Designing a minibinder for a LysM domain protein

The target is a LysM domain protein from Lactobacillales, possibly just one domain of it, with this sequence: MTPAATTQASTTTTATAATTSSSKEWIAQKESGGSYTATNGQLIGRYQLSASYLNGDYSAANQEKVADQYVTSRYGSWDAAKSFWLSNGWY

The starting binder has 68 residues in three helices: MSEEERKLANRMYQFFRRRGSPEAVELREMMFEVMSHPPDSKEGKRAYKKFKRLMKRLKKKYEKLLAQ

Folding the sequences together gives this model.
């Protein structure tokens, strides 16, 4: 049943991979294709967060942290955020 | 909000987002505020009134830019 998982290389995300849910990654792919440098005006990075939430720190580590805080405060979990996204096309 | 309103708001959001316009963030935050409250609550009714004003202003800008 379980496929051989694991040709993935964990090169740049070693510390954050332990905390990333599949719904979080799904949203990252939908919002930016996974890019920490994607921008749409004031929507910044992997999770397309408002620049005001990032407080001028656009590092990948801060994007990960602030995305978790955003989702927790608004939806309670990344699974709930994904469900909201599927219904609305944004989160 | 009605399904037609929601669909229009979502289209306008993506339009403004792709242009990098600050209206994208403004609209997303207001839609979330509306959806955060029961629609018949005091907070929900207040949020919906604000949303209607925003939609009226942004629809004018949206239609003007589409006409270019």
């Amino acid at each position: 049943m379980t496929p051989a998982a694991t040709t993935q290389a964990s090169t740049t995300t070693t510390a954050t991979a332990a905390t990333t849910s599949s719904s979080k990654e799904w949203i990252a792919q939908k919002e930016s294709g996974g890019s920490y440098t994607a921008t749409n005006g004031q929507l910044i990075g992997r999770y397309q967060l408002s620049a005001s939430y990032l407080n001028g720190d656009y590092s990948a580590a801060n994007q990960e942290k602030v995305a978790d805080q955003y989702v927790t405060s608004r939806y309670g979990s990344w699974d709930a955020a994904k469900s909201f996204w599927l219904s609305n096309g944004w989160y | 909000m009605s399904e037609e309103e929601r669909k229009l708001a979502n289209r306008m959001y993506q339009f403004f987002r792709r242009r990098g316009s600050p209206e994208a963030v403004e609209l997303r935050e207001m839609m979330f505020e509306v959806m955060s409250h029961p629609p018949d609550s005091k907070e929900g009714k207040r949020a919906y009134k604000k949303f209607k004003r925003l939609m009226k202003r942004l629809k004018k800008k949206y239609e003007k830019l589409l006409a270019q």

The target's site combines aromatic residues, including Tyr75, Phe84 and Trp90, with hydrophobic Leu43, charged Glu31 and Arg74, and exposed backbone from Ser87 to Gly89. The binder faces it with helices 1 and 2. All structures and binding outcomes here are computed, not measured. Each candidate is made from the best design so far and compared with it.

Is the candidate with N10S, F15V and K59E a better binder than the starting design? Yes, it is predicted to bind better, and all three replacements carry forward. In binder helix 1, the smaller Ser10 keeps asparagine's hydrogen bonds to target Trp90 and the Asn88 backbone. Binder positions 15 and 59, in helices 1 and 3, have no lasting contact with the target before or after, so the contacts leave the gain unexplained.

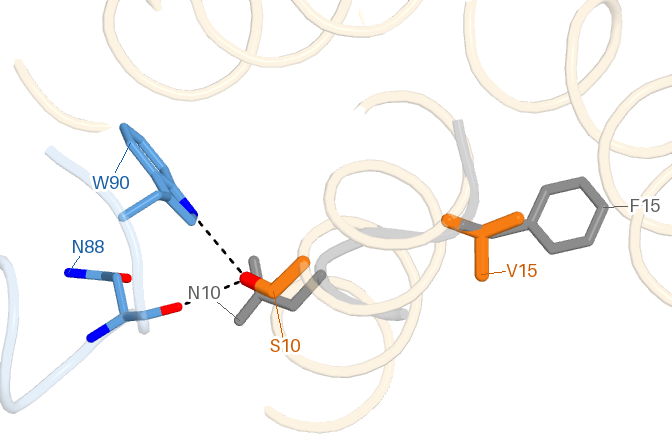
N10S and F15V with target Asn88 and Trp90, showing old side chains in gray, new ones in orange and target residues in blue. Only one of the repeated predictions is pictured each time, with dashes for its possible hydrogen bonds; the discussion ignores those that don't recur across predictions.

Are R28L and E29D deleterious to binding? Yes, severely so in the prediction, and they are dropped. In binder helix 2, Arg28 lies against target Trp90 and hydrogen-bonds to the Gln48 backbone, while binder Glu29 bonds to target Tyr53 and forms a salt bridge with Arg74. The candidate cannot be placed reliably, but leucine cannot supply arginine's hydrogen bond, and aspartate has less reach than glutamate.

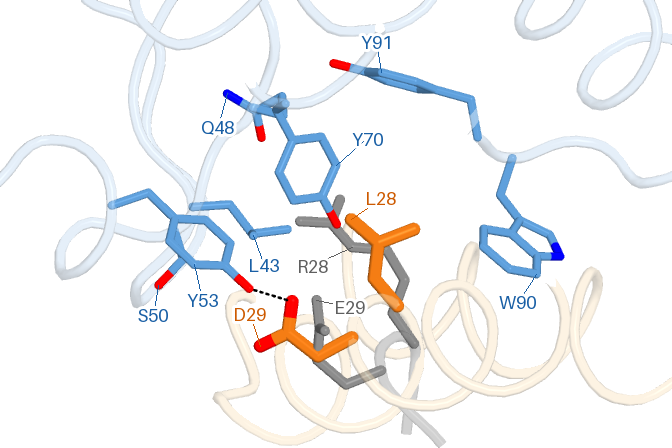
R28L and E29D with target residues including Gln48, Tyr53 and Trp90.

After H37T and L66A, how well does the binder bind? Better than before, the prediction says, and both are kept. Binder position 37 lies in a loop and position 66 in helix 3. Neither engages the target steadily with either side chain, so the interface offers no direct explanation.

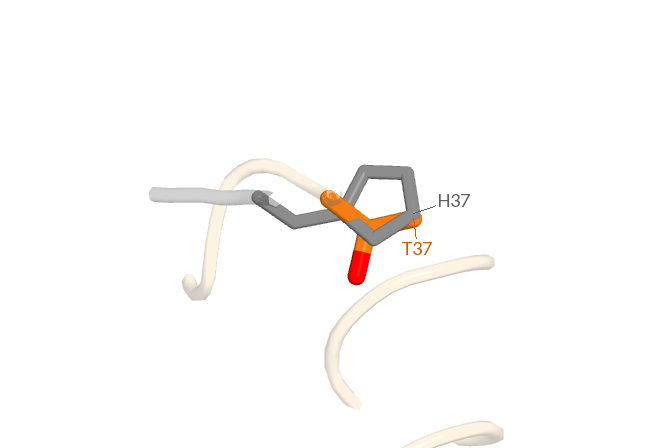
H37T, with no target residue near enough to draw.

Do Q14H and R17Q make a better binder? No, modelled binding is worse, and neither is kept. In binder helix 1, His14 preserves the hydrogen bond to the target's Gly89 backbone. Binder Gln17 still meets target Asn40, Leu43 and Gln48, but lacks arginine's salt bridge and backbone hydrogen bond with target Glu31. The missing charge pair is a plausible cause, though binder Ser10 also loses its bond to target Trp90.

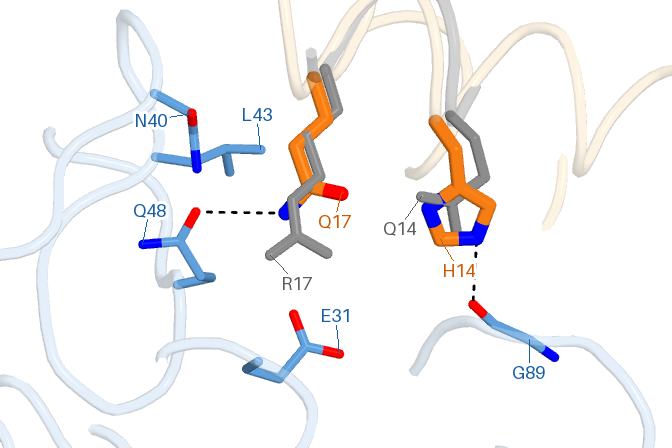
R17Q and Q14H with target Glu31, Asn40, Leu43, Gln48 and Gly89.

Do R6H and F32L harm binding? Yes, the predicted loss is large, and both are discarded. In binder helix 1, His6 keeps a hydrogen bond to target Asn88 but loses arginine's bond to the Ser87 backbone. In helix 2, binder Phe32 rests against target Arg74, Tyr75 and Trp90, whereas leucine misses Tyr75. Both new side chains may be too short for their places.

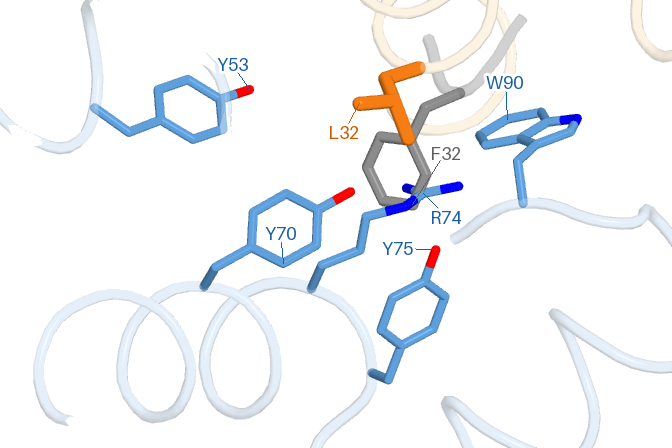
F32L with target residues including Arg74, Tyr75 and Trp90.

How does the binder fare with Y13F, R17E and G20L? It is expected to bind far less well, and the candidate is set aside. Beforehand, binder Tyr13 in helix 1 sits against target Leu43 and Trp90, and the binder's loop residue Gly20 grazes target Asn40 and Gly41. The new contacts are too uncertain to describe. Binder Glu17 would put a negative charge near target Glu31, suggesting repulsion, although the other replacements may contribute.

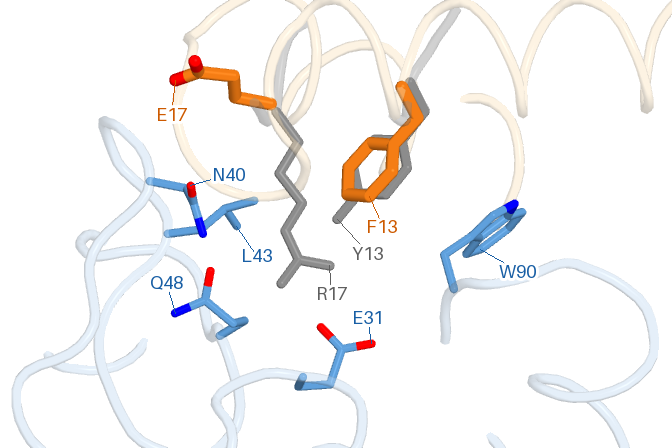
R17E and Y13F, overlaid on the earlier pose, with target Glu31, Leu43 and Trp90.

Does a candidate with Y13L, E29D and F32W beat the best design so far? No, it is predicted to bind far worse and goes no further. Binder Asp29 retains glutamate's links to target Tyr53 and Arg74. However, binder Leu13 loses target Leu43, and binder Trp32 loses target Trp90. Poorer hydrophobic fit seems the likelier problem, though no replacement is tested alone.

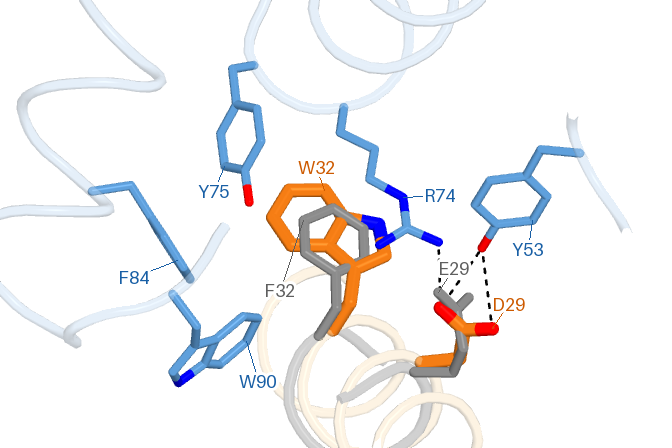
F32W and E29D with target Tyr53, Arg74, Tyr75, Phe84 and Trp90.

Are G20T and E29I detrimental? Yes, computed binding falls sharply, and both are dropped. Binder Thr20 gives up glycine's faint contacts. Nonpolar Ile29 cannot reproduce the binder's bonds to target Tyr53 and Arg74, and lies against target Gln42 instead. The whole binder shifts, gaining some contacts with target Phe84 and Asn88 but losing its bonds to the Ser87 and Gly89 backbones. This suggests that binder Glu29 helps set the orientation.

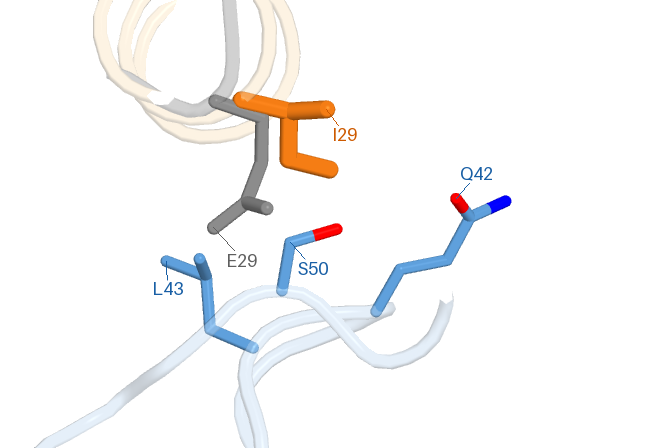
E29I with target Gln42, Leu43 and Ser50, the old binder overlaid on the new pose.

After F32L and M35K, how strong is binding? Much weaker by prediction, so neither stays. Binder Phe32 and Met35 in helix 2 together cover target Arg74, Tyr75, Phe84 and Trp90. No dependable arrangement emerges for the candidate. Removing a ring while bringing a charge onto this largely aromatic surface probably spoils the packing.

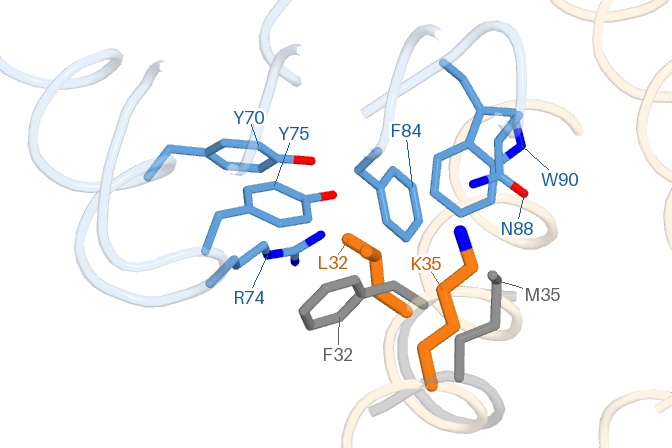
M35K and F32L, overlaid on the earlier pose, with target Tyr75, Phe84 and Trp90.

Is the V25E and R28Q candidate an improvement? No, it is modelled as a far worse binder and is discarded. In binder helix 2, Glu25 trades valine's packing against target Leu43 for a hydrogen bond to Ser50. Binder Gln28 stays on target Trp90 and bonds to Tyr70 and the Tyr91 backbone instead of the Gln48 backbone. Binder Phe32 also loses target Trp90. The added hydrogen bonds apparently fail to repay the lost packing.

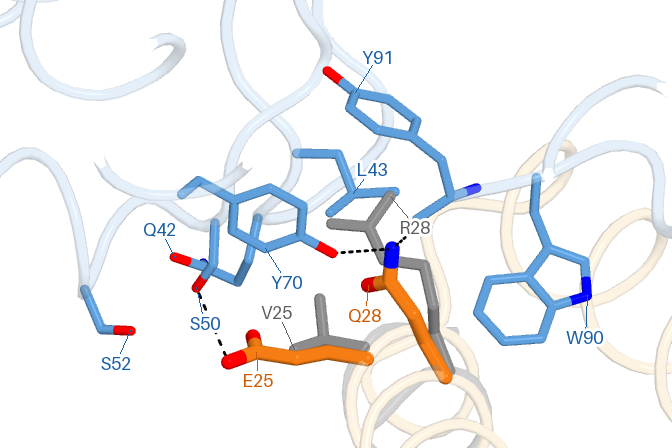
R28Q and V25E with target residues including Leu43, Ser50, Tyr70, Trp90 and Tyr91.

Are R6E and R17F deleterious? Yes, predicted binding is far worse, and neither is retained. Binder Glu6 loses arginine's hydrogen bonds to target Ser87 and Asn88. Binder Phe17 still covers target Asn40, Leu43 and Gln48 but offers nothing to Glu31, and binder Tyr13 slips off target Leu43. Both positions seem to benefit from arginine's long reach and ability to donate hydrogen bonds.

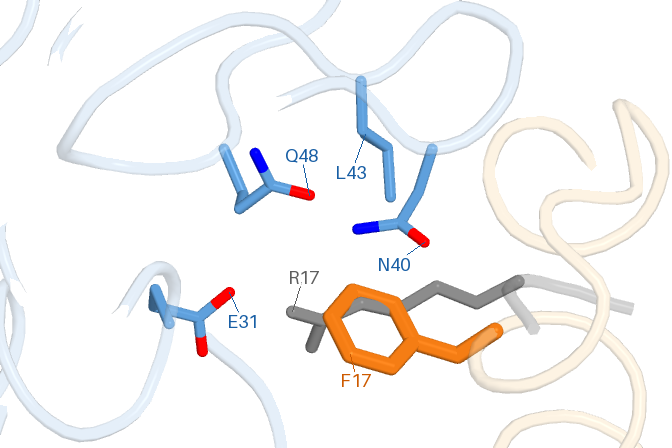
R17F with target Glu31, Asn40, Leu43 and Gln48.

With R17Y, V25P and F32W, how well does the binder hold? Less well, according to the prediction, so the best design so far stands. Binder Tyr17 hydrogen-bonds to target Asn40, Gln48 and the Glu31 backbone, binder Pro25 keeps target Leu43, and binder Trp32 adds target Phe84. Yet the salt bridge to target Glu31 disappears, and binder Tyr13 leaves target Leu43. Those losses, or proline's strain on a helix, may outweigh the additions.

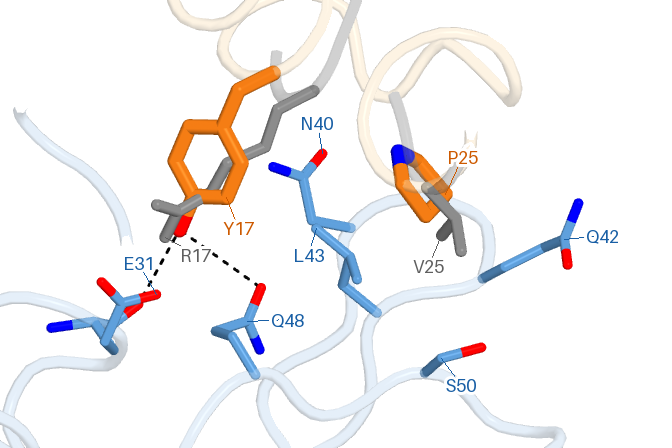
R17Y and V25P with target residues including Glu31, Asn40, Leu43 and Gln48.

Do R6N and F32V yield a stronger binder? No, the computed result is far worse, and both are dropped. The candidate's position on the target is unresolved. Binder Asn6 may fall short of the target's Ser87 backbone, which arginine reaches, and the small binder Val32 is unlikely to span target Arg74, Tyr75 and Trp90 as phenylalanine does.

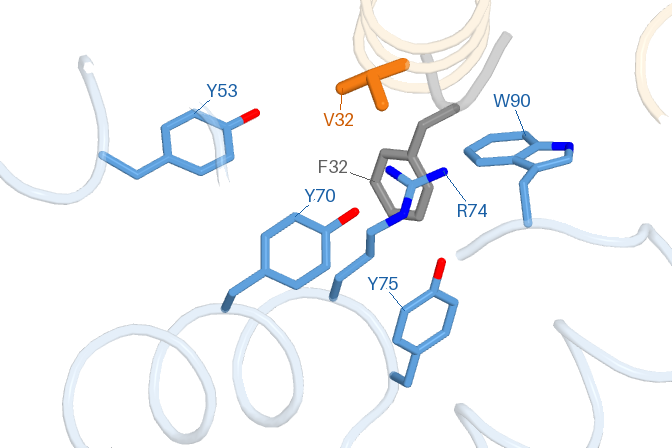
F32V with target residues including Arg74, Tyr75 and Trp90.

Do M35L, A47L and K50Q harm binding? No, they are predicted to help, and all three carry forward. Binder Leu35 rests on target Phe84 and Trp90 just as methionine does, while binder positions 47 and 50 in helix 3 remain without steady target contacts. Leucine is hydrophobic and less flexible than methionine, which may suit these rings, but the gain cannot be assigned to one replacement.

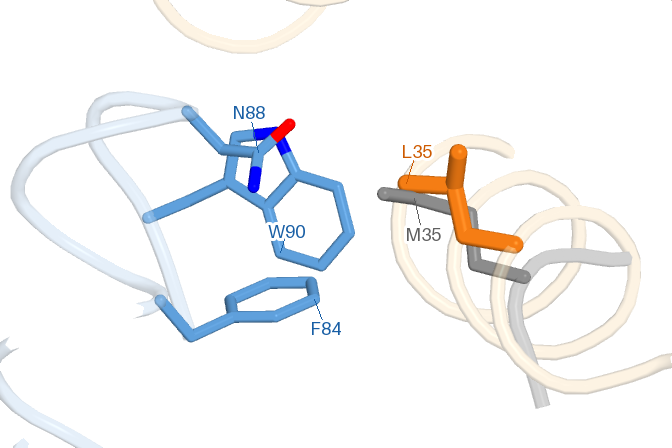
M35L with target Phe84, Asn88 and Trp90.

After Q14N and R17S, how well does the binder bind? Far less well, the prediction indicates, and neither is kept. Binder Asn14, one carbon shorter than glutamine, loses the bond to the target's Gly89 backbone. Binder Ser17 only brushes target Asn40 and Leu43 and loses Glu31 entirely. Helix 1 appears to need longer side chains here to cross the gap.

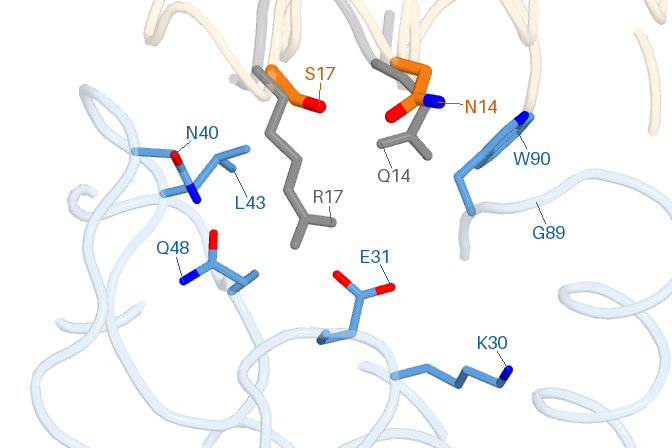
R17S and Q14N with target residues including Glu31, Asn40, Leu43 and Gly89.

Is the A9G and R18K candidate better than the best design so far? Yes, modelled binding improves, and both replacements are adopted. In binder helix 1, position 9 has no persistent target contact either way, and Lys18 only skims target Asn40, as arginine does. These contacts do not account for the improvement.

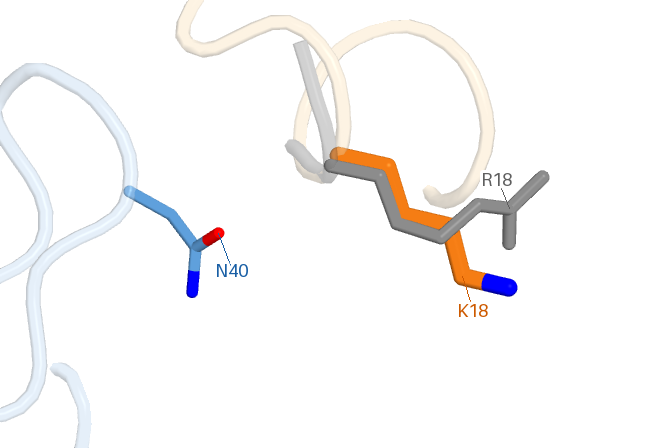
R18K with target Asn40.

Are R17F, R28K and L35K detrimental? Yes, heavily so by prediction, and they are discarded. The candidate has no trustworthy placement, so only the old contacts offer clues. Binder Phe17 cannot form arginine's salt bridge with target Glu31, binder Lys28 lacks arginine's flat end for lying on target Trp90, and binder Lys35 would bring charge to target Phe84 and Trp90. Any of these could contribute.

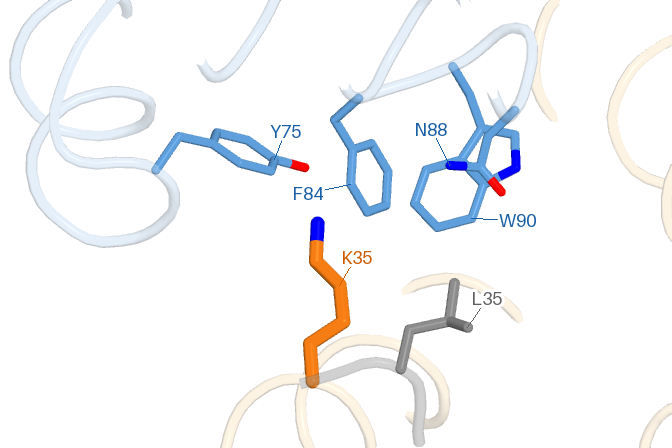
L35K, overlaid on the earlier pose, with target Tyr75, Phe84, Asn88 and Trp90.

The best design overall carries A9G, N10S, F15V, R18K, M35L, H37T, A47L, K50Q, K59E and L66A. It is predicted to bind far better than the start, with a confidently modelled interface.

Its sequence is: MSEEERKLGSRMYQVFRKRGSPEAVELREMMFEVLSTPPDSKEGKRLYKQFKRLMKRLEKKYEKLAAQ

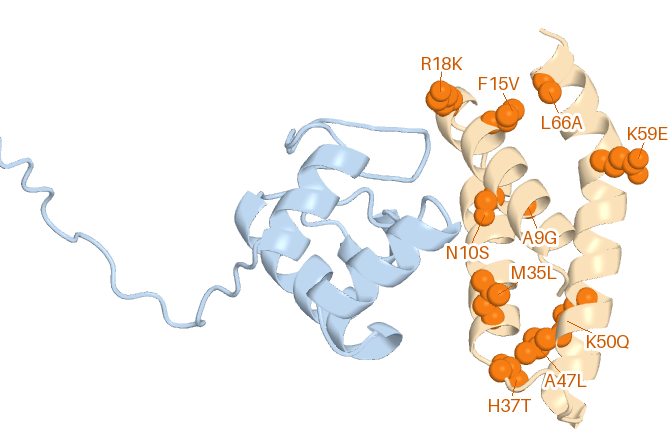
The final complex, with the target in pale blue, the binder in pale orange and side chains that differ from the start as orange spheres.

What does this target want from a binder? On helix 1, the predictions favor hydrogen-bond donors, with binder Arg6, Ser10 and Gln14 meeting the target backbone from Ser87 to Gly89. They also favor an aromatic binder Tyr13 across target Leu43 and Trp90, and a long, positive binder Arg17 paired with target Glu31. On helix 2, they favor surrounding target Trp90 with the binder's flat-ended Arg28 and hydrophobic Met31, Phe32 and Leu35, alongside a nonpolar binder Val25 on target Leu43 and an acidic binder Glu29 against target Arg74.

Because replacements come in groups, each preference is an inference. The predicted gains preserve these contacts and mostly alter residues outside them. The predictions argue against replacing binder Arg6, Arg17 or Arg28, shrinking or enlarging Phe32, removing the charge at position 29, putting lysine at position 35, or trading hydrophobic packing for extra hydrogen bonds.